The binder covers a largely helical surface of the target, a DUF7793 domain-containing protein from Bacteroidota. Exposed hydrophobic side chains lie across this surface, with acidic residues at one edge and lysines at another. The binder is a nanobody, numbered sequentially along its chain rather than by an antibody scheme. All structures and outcomes here are computed, and none is measured.

Target sequence: MARTKINEKWVDKNNILWIKVIEGVHIDLPSLIEDASVNLQLTKGKKVLALYDARAFFTITEEARDYVRSGILNKTRIATAVVTNKLGIRIIVNFMNRFKKPKTPLKMFGNEKEALYWLKNQ

Starting nanobody: QVQLVESGGGLVQAGASLRLSCAASGSTSGIRVVLMGWYRQAPGKQRELVAAIDNLDGDTNYADSVKGRFTISRDRAKNMVYLQMNSLKPEDTAVYYCNFLFLRGGQAEKSWGQGTQVTVSS

This is the structural model for those sequences.
Amino acid sequence: MARTKINEKWVDKNNILWIKVIEGVHIDLPSLIEDASVNLQLTKGKKVLALYDARAFFTITEEARDYVRSGILNKTRIATAVVTNKLGIRIIVNFMNRFKKPKTPLKMFGNEKEALYWLKNQ
Amino acid sequence: QVQLVESGGGLVQAGASLRLSCAASGSTSGIRVVLMGWYRQAPGKQRELVAAIDNLDGDTNYADSVKGRFTISRDRAKNMVYLQMNSLKPEDTAVYYCNFLFLRGGQAEKSWGQGTQVTVSS
């Protein structure tokens, strides 16, 4: 398990990269850039299936949101599932899907079980 | 403050090419540019992302409507970003804006250009 300022991260036995937002964090552009570099280290530069657990409370700066919305962060993903109950995250993910046509599939889920099932079929 | 100036817009016929440039000036000492992008806004429509480039590794992302026709590139030494627009269509008519996300002393900032008009006649 690795921990950045904003996420706990690990690769499970099925080679899925888990990214779990730390409760109560404030996400800014420097922390997001550092966080993204840890993904490359954990996956050894290989493309992976990813589960992004964004159910924790967090805040995010406008600059960090813009960086996420650019779609650049998906470059090492086979597919990404986002687990969230937050409207703000749904808006961001819908924006990315509408304007980016992802390099790889990106889909939201309300729970971890559905997210894992979807990832398994990618 | 960082000021962005777009250039290279104009009126052209369908099928023509244009090259847009965006230069940063003003208080650029000590900035670290993270992400550069081109957006466009047609009359009566929302501003949309056209292309983005990560300034460090050069990775890019494009809107589906421009893939294969437009190419984003940068000059890291000059803090410049370019958009090569080939096979222009009337639906590419818009005001084009550049946007930089950058760090100064660990603080995130963003800047927008004033825009340059691109008009493509049928």

At the start, the nanobody's CDR1 lies over target L29, I33, Y67 and S70, its CDR2 reaches I72 and K75, and its CDR3 spans L29, P30 and the acidic E62, E63 and D66. Each mutant is built on the running best and compared with it. Mutations are always in the binder.

What would you expect L35G to do to the strength of binding?

Prediction: Probably weaken it greatly. In CDR1, L35 rests against target Y67 and S70. Glycine has no side chain to fill that space, and the mutant cannot be placed reliably on the target, suggesting that the leucine helps seat the binder.

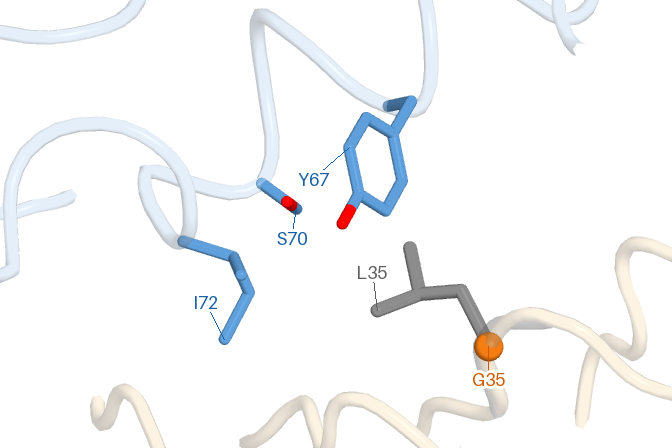
L35G laid onto the earlier pose near target Y67, S70 and I72, with the old side chain gray, the new residue orange and the target's residues blue. Each close-up shows one of several predicted models, with close polar atoms joined by dashes; some don't hold up in repeat predictions, and the text doesn't count them.

Relative to the running best, is D57Y a tighter or a looser binder?

Prediction: Tighter, so it becomes the running best. CDR2 gives up the salt bridge from D57 to target K75, and the tyrosine finds no steady partner. Binder D59 also leaves K75, but the backbone of binder T60 now hydrogen-bonds to that lysine, and binder D64 meets target K100 and the backbone of K101. The gain may come from this rearrangement.

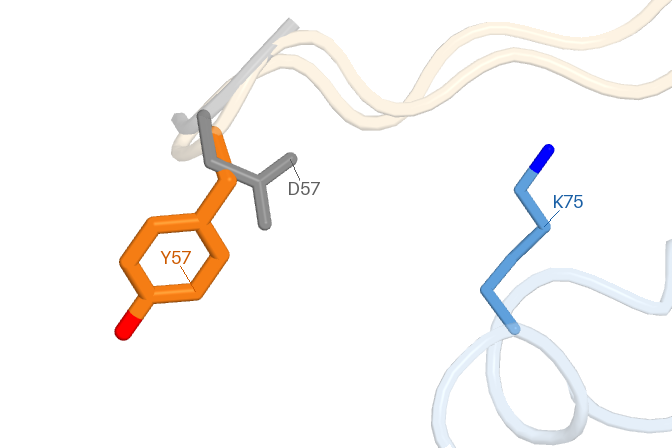
D57Y beside target K75.

How does L101F/F102W look for binding?

Prediction: Very poor. In CDR3, L101 nestles against target E63, D66 and Y67, while F102 only grazes L29. With both enlarged, no dependable binding arrangement emerges. Crowding is plausible, though either mutation could be responsible.

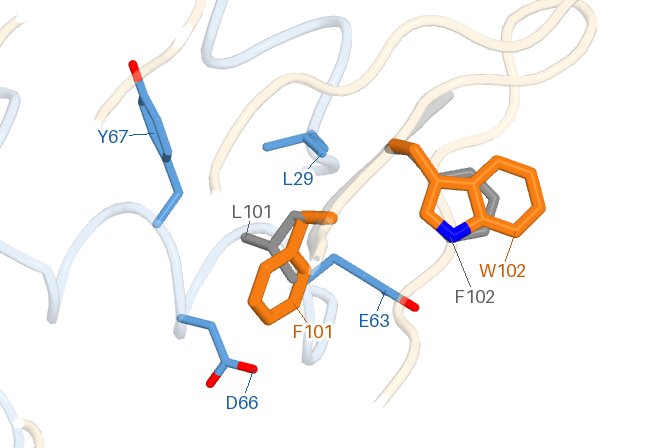
L101F/F102W laid onto the earlier pose near target L29, E63, D66 and Y67.

Is A52S/F102I predicted to bind more strongly?

Prediction: No, it appears to bind far more weakly, and its placement is uncertain. Beforehand, A52 in CDR2 just brushes target S70 and I72, and F102 brushes L29. Such faint contacts do not explain so large a loss.

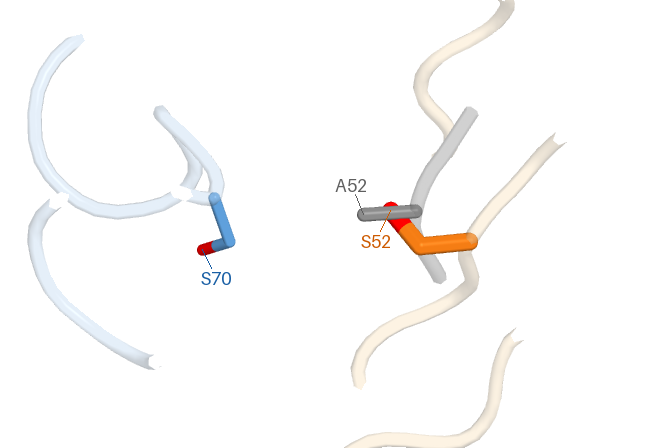
A52S, one mutation of the pair, beside target S70.

Is the interaction likely to be reinforced by L101F/G106R?

Prediction: No, likely badly undermined, with no trustworthy model of the complex. A ring again replaces the leucine against target E63, D66 and Y67, while a long, charged arginine replaces a CDR3 glycine that skims P30. Suspicion falls on L101F, but it has not been tried alone.

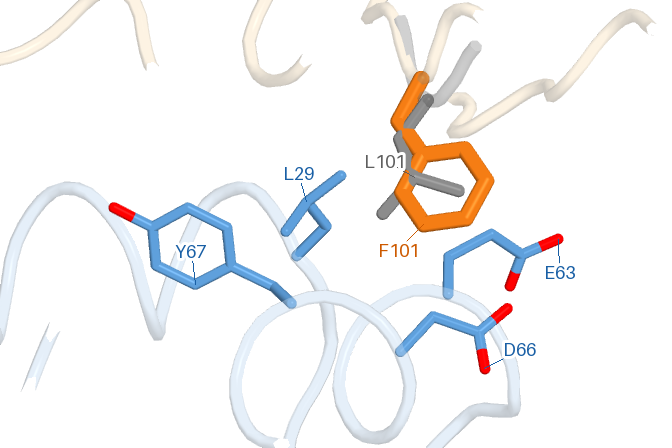
L101F, one mutation of the pair, among target L29, E63, D66 and Y67.

What is the binding outcome of G106S?

Prediction: Essentially unchanged binding, and the running best stays. Serine skims target P30 just as glycine does, so this peripheral position seems to accept a small polar group without profiting from it.

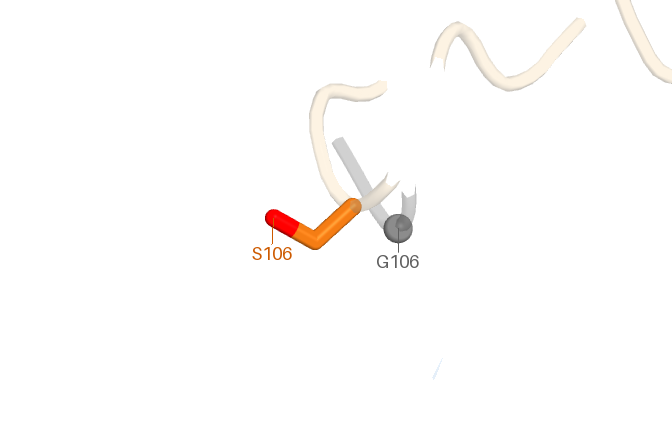
G106S, with no target residue close enough to be drawn.

What, if anything, would T60Y/A108Y do to binding?

Prediction: Probably weaken it severely, leaving the binder without a clear seat. Binder T60 bonds to target K75 through its backbone, which tyrosine could in principle also do. Binder A108 fits against target L29 and E63, where a large ring may lack room, but the two effects cannot be separated.

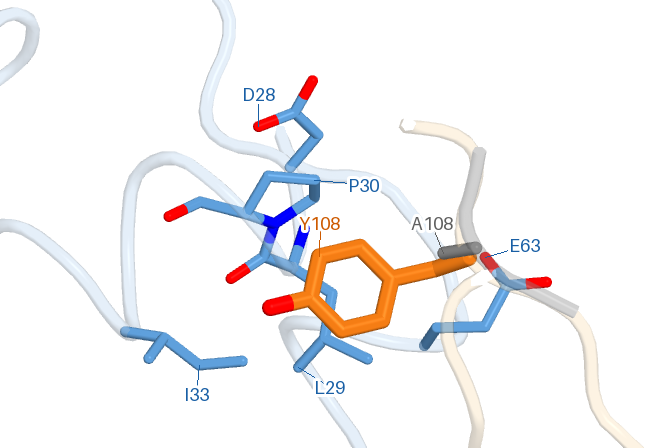
A108Y laid onto the earlier pose near target L29, P30, I33 and E63.

Does L103I/A108G bind more tightly or more loosely than the running best?

Prediction: More tightly, and both mutations join D57Y in the running best. Isoleucine keeps the leucine's hydrophobic contact with target L29 and P30. Glycine withdraws from the alanine's contact with L29 and E63, only grazing them and P30. CDR3 may settle more comfortably this way, though neither mutation can be credited alone.

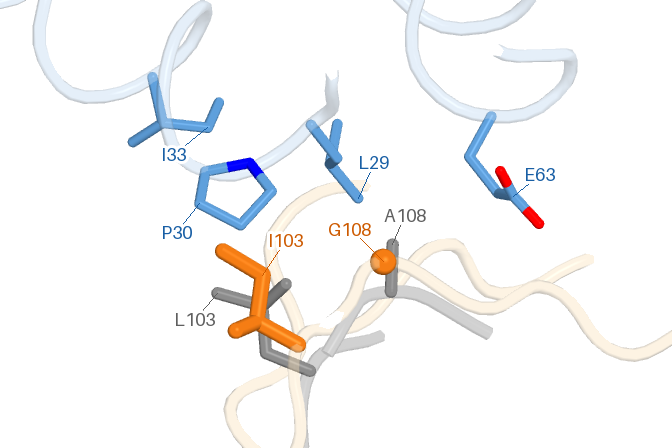
L103I/A108G beside target L29, P30, I33 and E63.

What is the outlook for binding with N61G?

Prediction: Poor; binding deteriorates. In CDR2, N61 hydrogen-bonds to target K100 and the backbone of S70, and leans on F99. Glycine only brushes target F99 and K101, and framework L49 loses its contact with S70. New contacts from binder A52 to F99 and binder D59 to K75 apparently cannot make up for the missing amide.

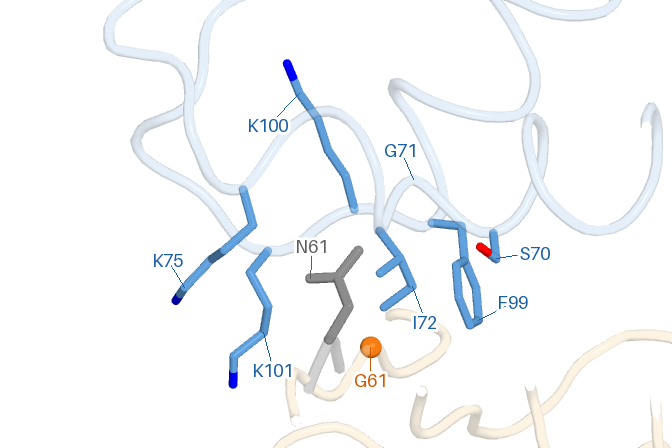
N61G near target S70, K75, F99, K100 and K101.

Is K110D expected to bind more strongly?

Prediction: No, it appears to bind much more weakly. In CDR3, K110 forms salt bridges with target E62 and D66 and lies along E63. With aspartate the binder shifts to a different pose, in which this residue meets target P30. Repulsion from the acidic patch is the likely cause.

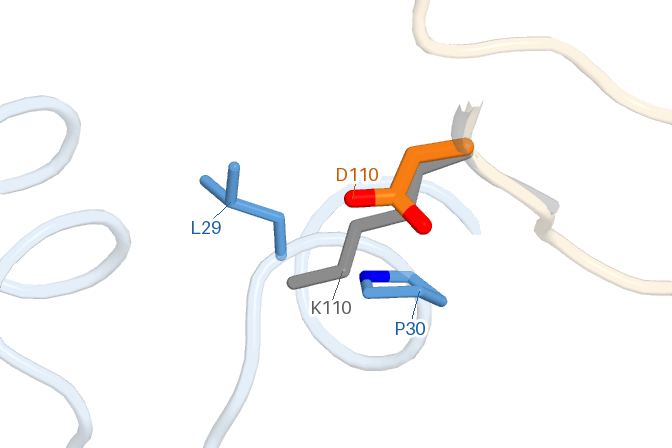
K110D near target L29 and P30, with the old binder laid onto the new pose.

Is L35V/F102K likely to reinforce the interaction?

Prediction: No, likely to undermine it greatly. The shorter valine keeps target Y67 but loses S70, while the lysine grazes L29 as phenylalanine did. Binder V34 loses target L29, and Y57 loses a contact it has by now made with L40. Binder A52 gains I72 and D59 forms a salt bridge with K75, without rescuing the mutant. Reduced reach at position 35 may contribute, as may the new charge at 102.

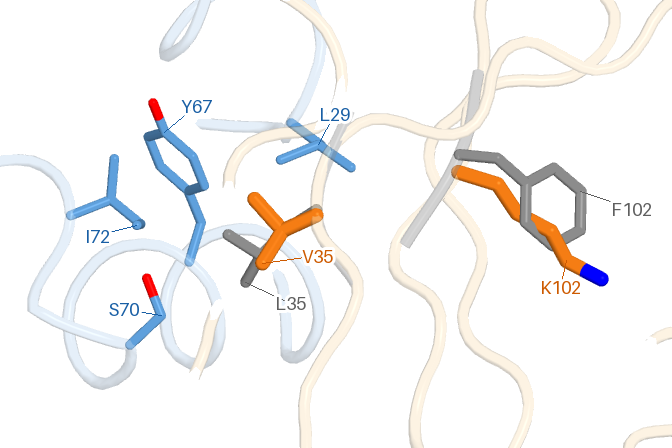
L35V/F102K near target L29, Y67, S70 and I72.

How would you characterise the binding outcome of Y57E?

Prediction: Binding is about unchanged, and tyrosine stays. Its ring lies against target L40, which glutamate scarcely reaches. That contact therefore seems to contribute little at this stage, and the earlier gain from D57Y need not reflect a demand for an aromatic ring.

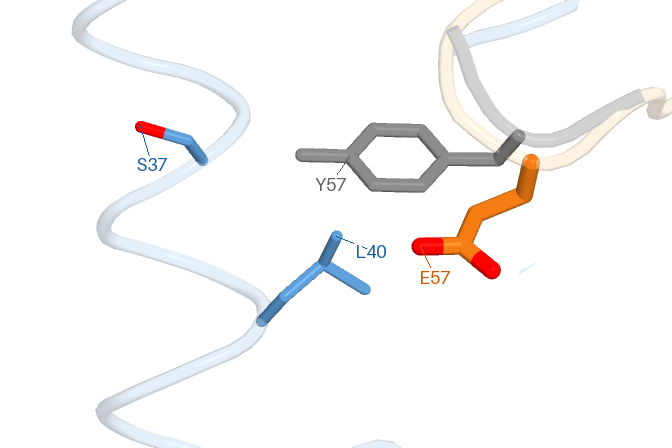
Y57E beside target S37 and L40.

What effect would you expect D59L to have on binding?

Prediction: Probably a strengthening, and the mutant becomes the running best. In CDR2, aspartate hardly reaches target I72, whereas leucine sits against both I72 and K75. Binder D54 also gains target Y67, and Y57 gains L73 and T76. A nonpolar side chain plausibly suits the isoleucine and the lysine's hydrocarbon stem, letting the loop lie closer.

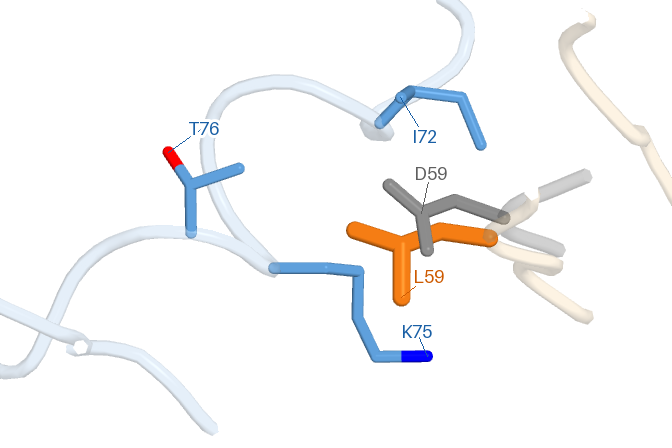
D59L beside target I72, K75 and T76.

Against the running best, is L35V/L101E tighter or looser?

Prediction: Far looser, with no reliable placement. The mutations shorten the leucine against target Y67 and S70 and put an acid in place of the leucine against D66 and Y67. Lost packing and repulsion from D66 could both contribute.

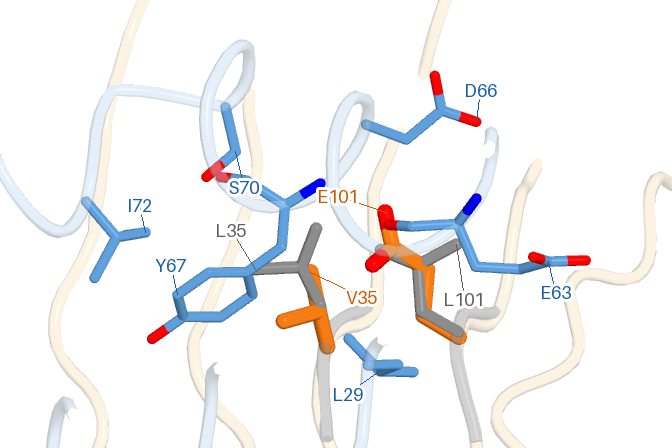
L35V/L101E laid onto the earlier pose near target E63, D66, Y67 and S70.

How does L101N look for binding?

Prediction: Very poor; the binder no longer finds a definite position. Asparagine is close to leucine in size but polar, so the contact with target D66 and Y67 probably depends on a hydrophobic side chain. Here a mutation at 101 is enough by itself to cause a large loss.

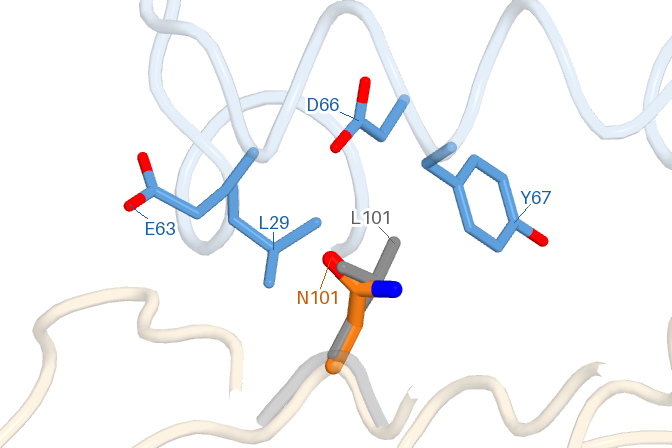
L101N laid onto the earlier pose near target L29, E63, D66 and Y67.

Is L35Y predicted to bind the target more strongly?

Prediction: No, it appears to bind more weakly. Tyrosine keeps the leucine's contacts with target Y67 and S70, but binder N61 loses touch with target G71. Taken with the glycine mutant, this suggests a space best filled by a medium-sized side chain.

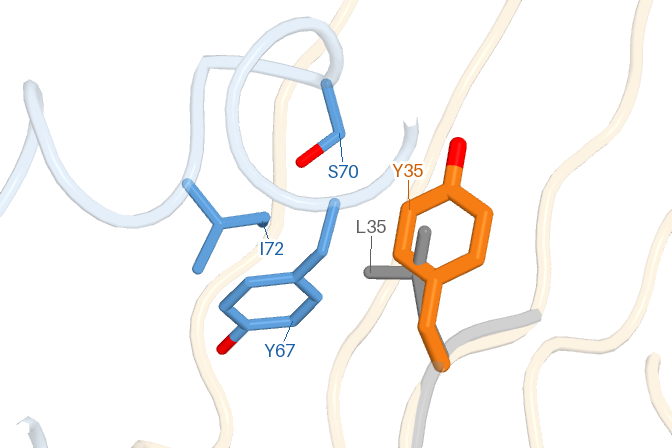
L35Y beside target Y67, S70 and I72.

Would K110R reinforce the interaction?

Prediction: No, it likely leaves it as is, and lysine stays. Arginine keeps the salt bridge to target D66 and lies against E62 and E63, though it no longer forms the bridge to E62. Positive charge seems to matter more here than the group carrying it.

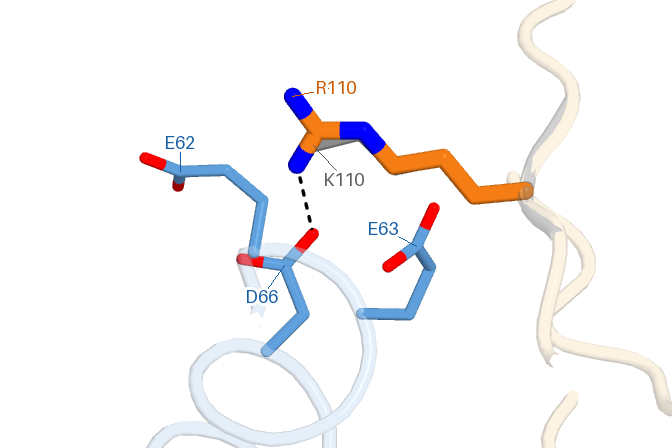
K110R beside target E62, E63 and D66.

What binding outcome follows from Q107M?

Prediction: Much the same binding, so it is not carried forward. Glutamine and methionine alike only skim target P30, and this CDR3 position is probably too peripheral for extra hydrophobicity to help.

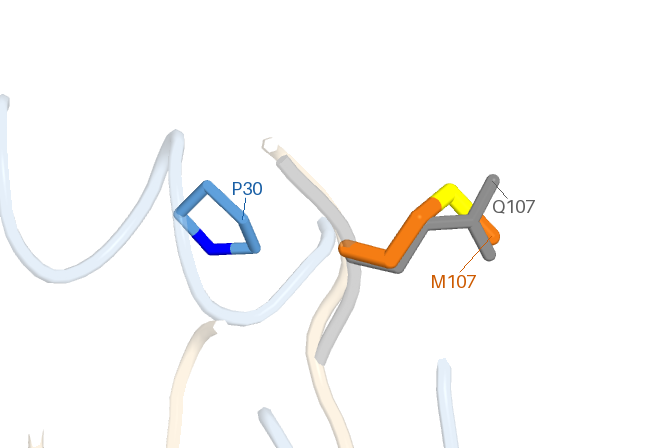
Q107M beside target P30.

The best design overall is D57Y/D59L/L103I/A108G. It is predicted to bind far better than the starting nanobody, and its interface is modelled with confidence.

Final nanobody: QVQLVESGGGLVQAGASLRLSCAASGSTSGIRVVLMGWYRQAPGKQRELVAAIDNLYGLTNYADSVKGRFTISRDRAKNMVYLQMNSLKPEDTAVYYCNFLFIRGGQGEKSWGQGTQVTVSS

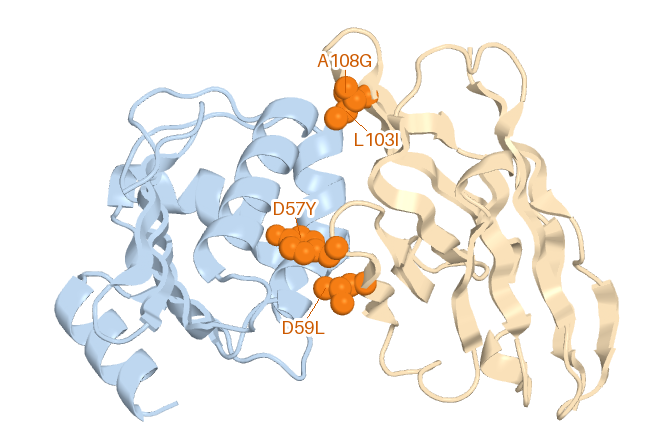
The final complex, with the target pale blue, the binder pale orange and side chains that differ from the start shown as orange spheres.

The predictions favor a hydrophobic centre with polar anchors around it. Binder L35 and L101 flank target Y67, and leucine is preferred at both: no tested mutant that alters either holds up. At binder 110 they favor lysine or arginine, facing target E62, E63 and D66. At 61 they favor asparagine over glycine, probably for its hydrogen bonding, including to the backbone of target S70.

They also favor leucine over aspartate at binder 59, against target I72 and K75. Binder Y57 ends up against target A36, L40, L73 and T76, although glutamate did about as well there before D59L. Over target L29, P30 and I33, the favored CDR3 combines a branched, hydrophobic I103 with a minimal G108. Binder positions 106 and 107 tolerate serine and methionine, respectively, without gain.

The predictions argue against emptying or enlarging binder position 35, making 101 polar, stripping the side chain from 61, or putting an acid at 110. Bulky rings at 101 or 108 and replacements of binder F102 also call for caution, though these fare badly only in paired mutations and were never tried alone.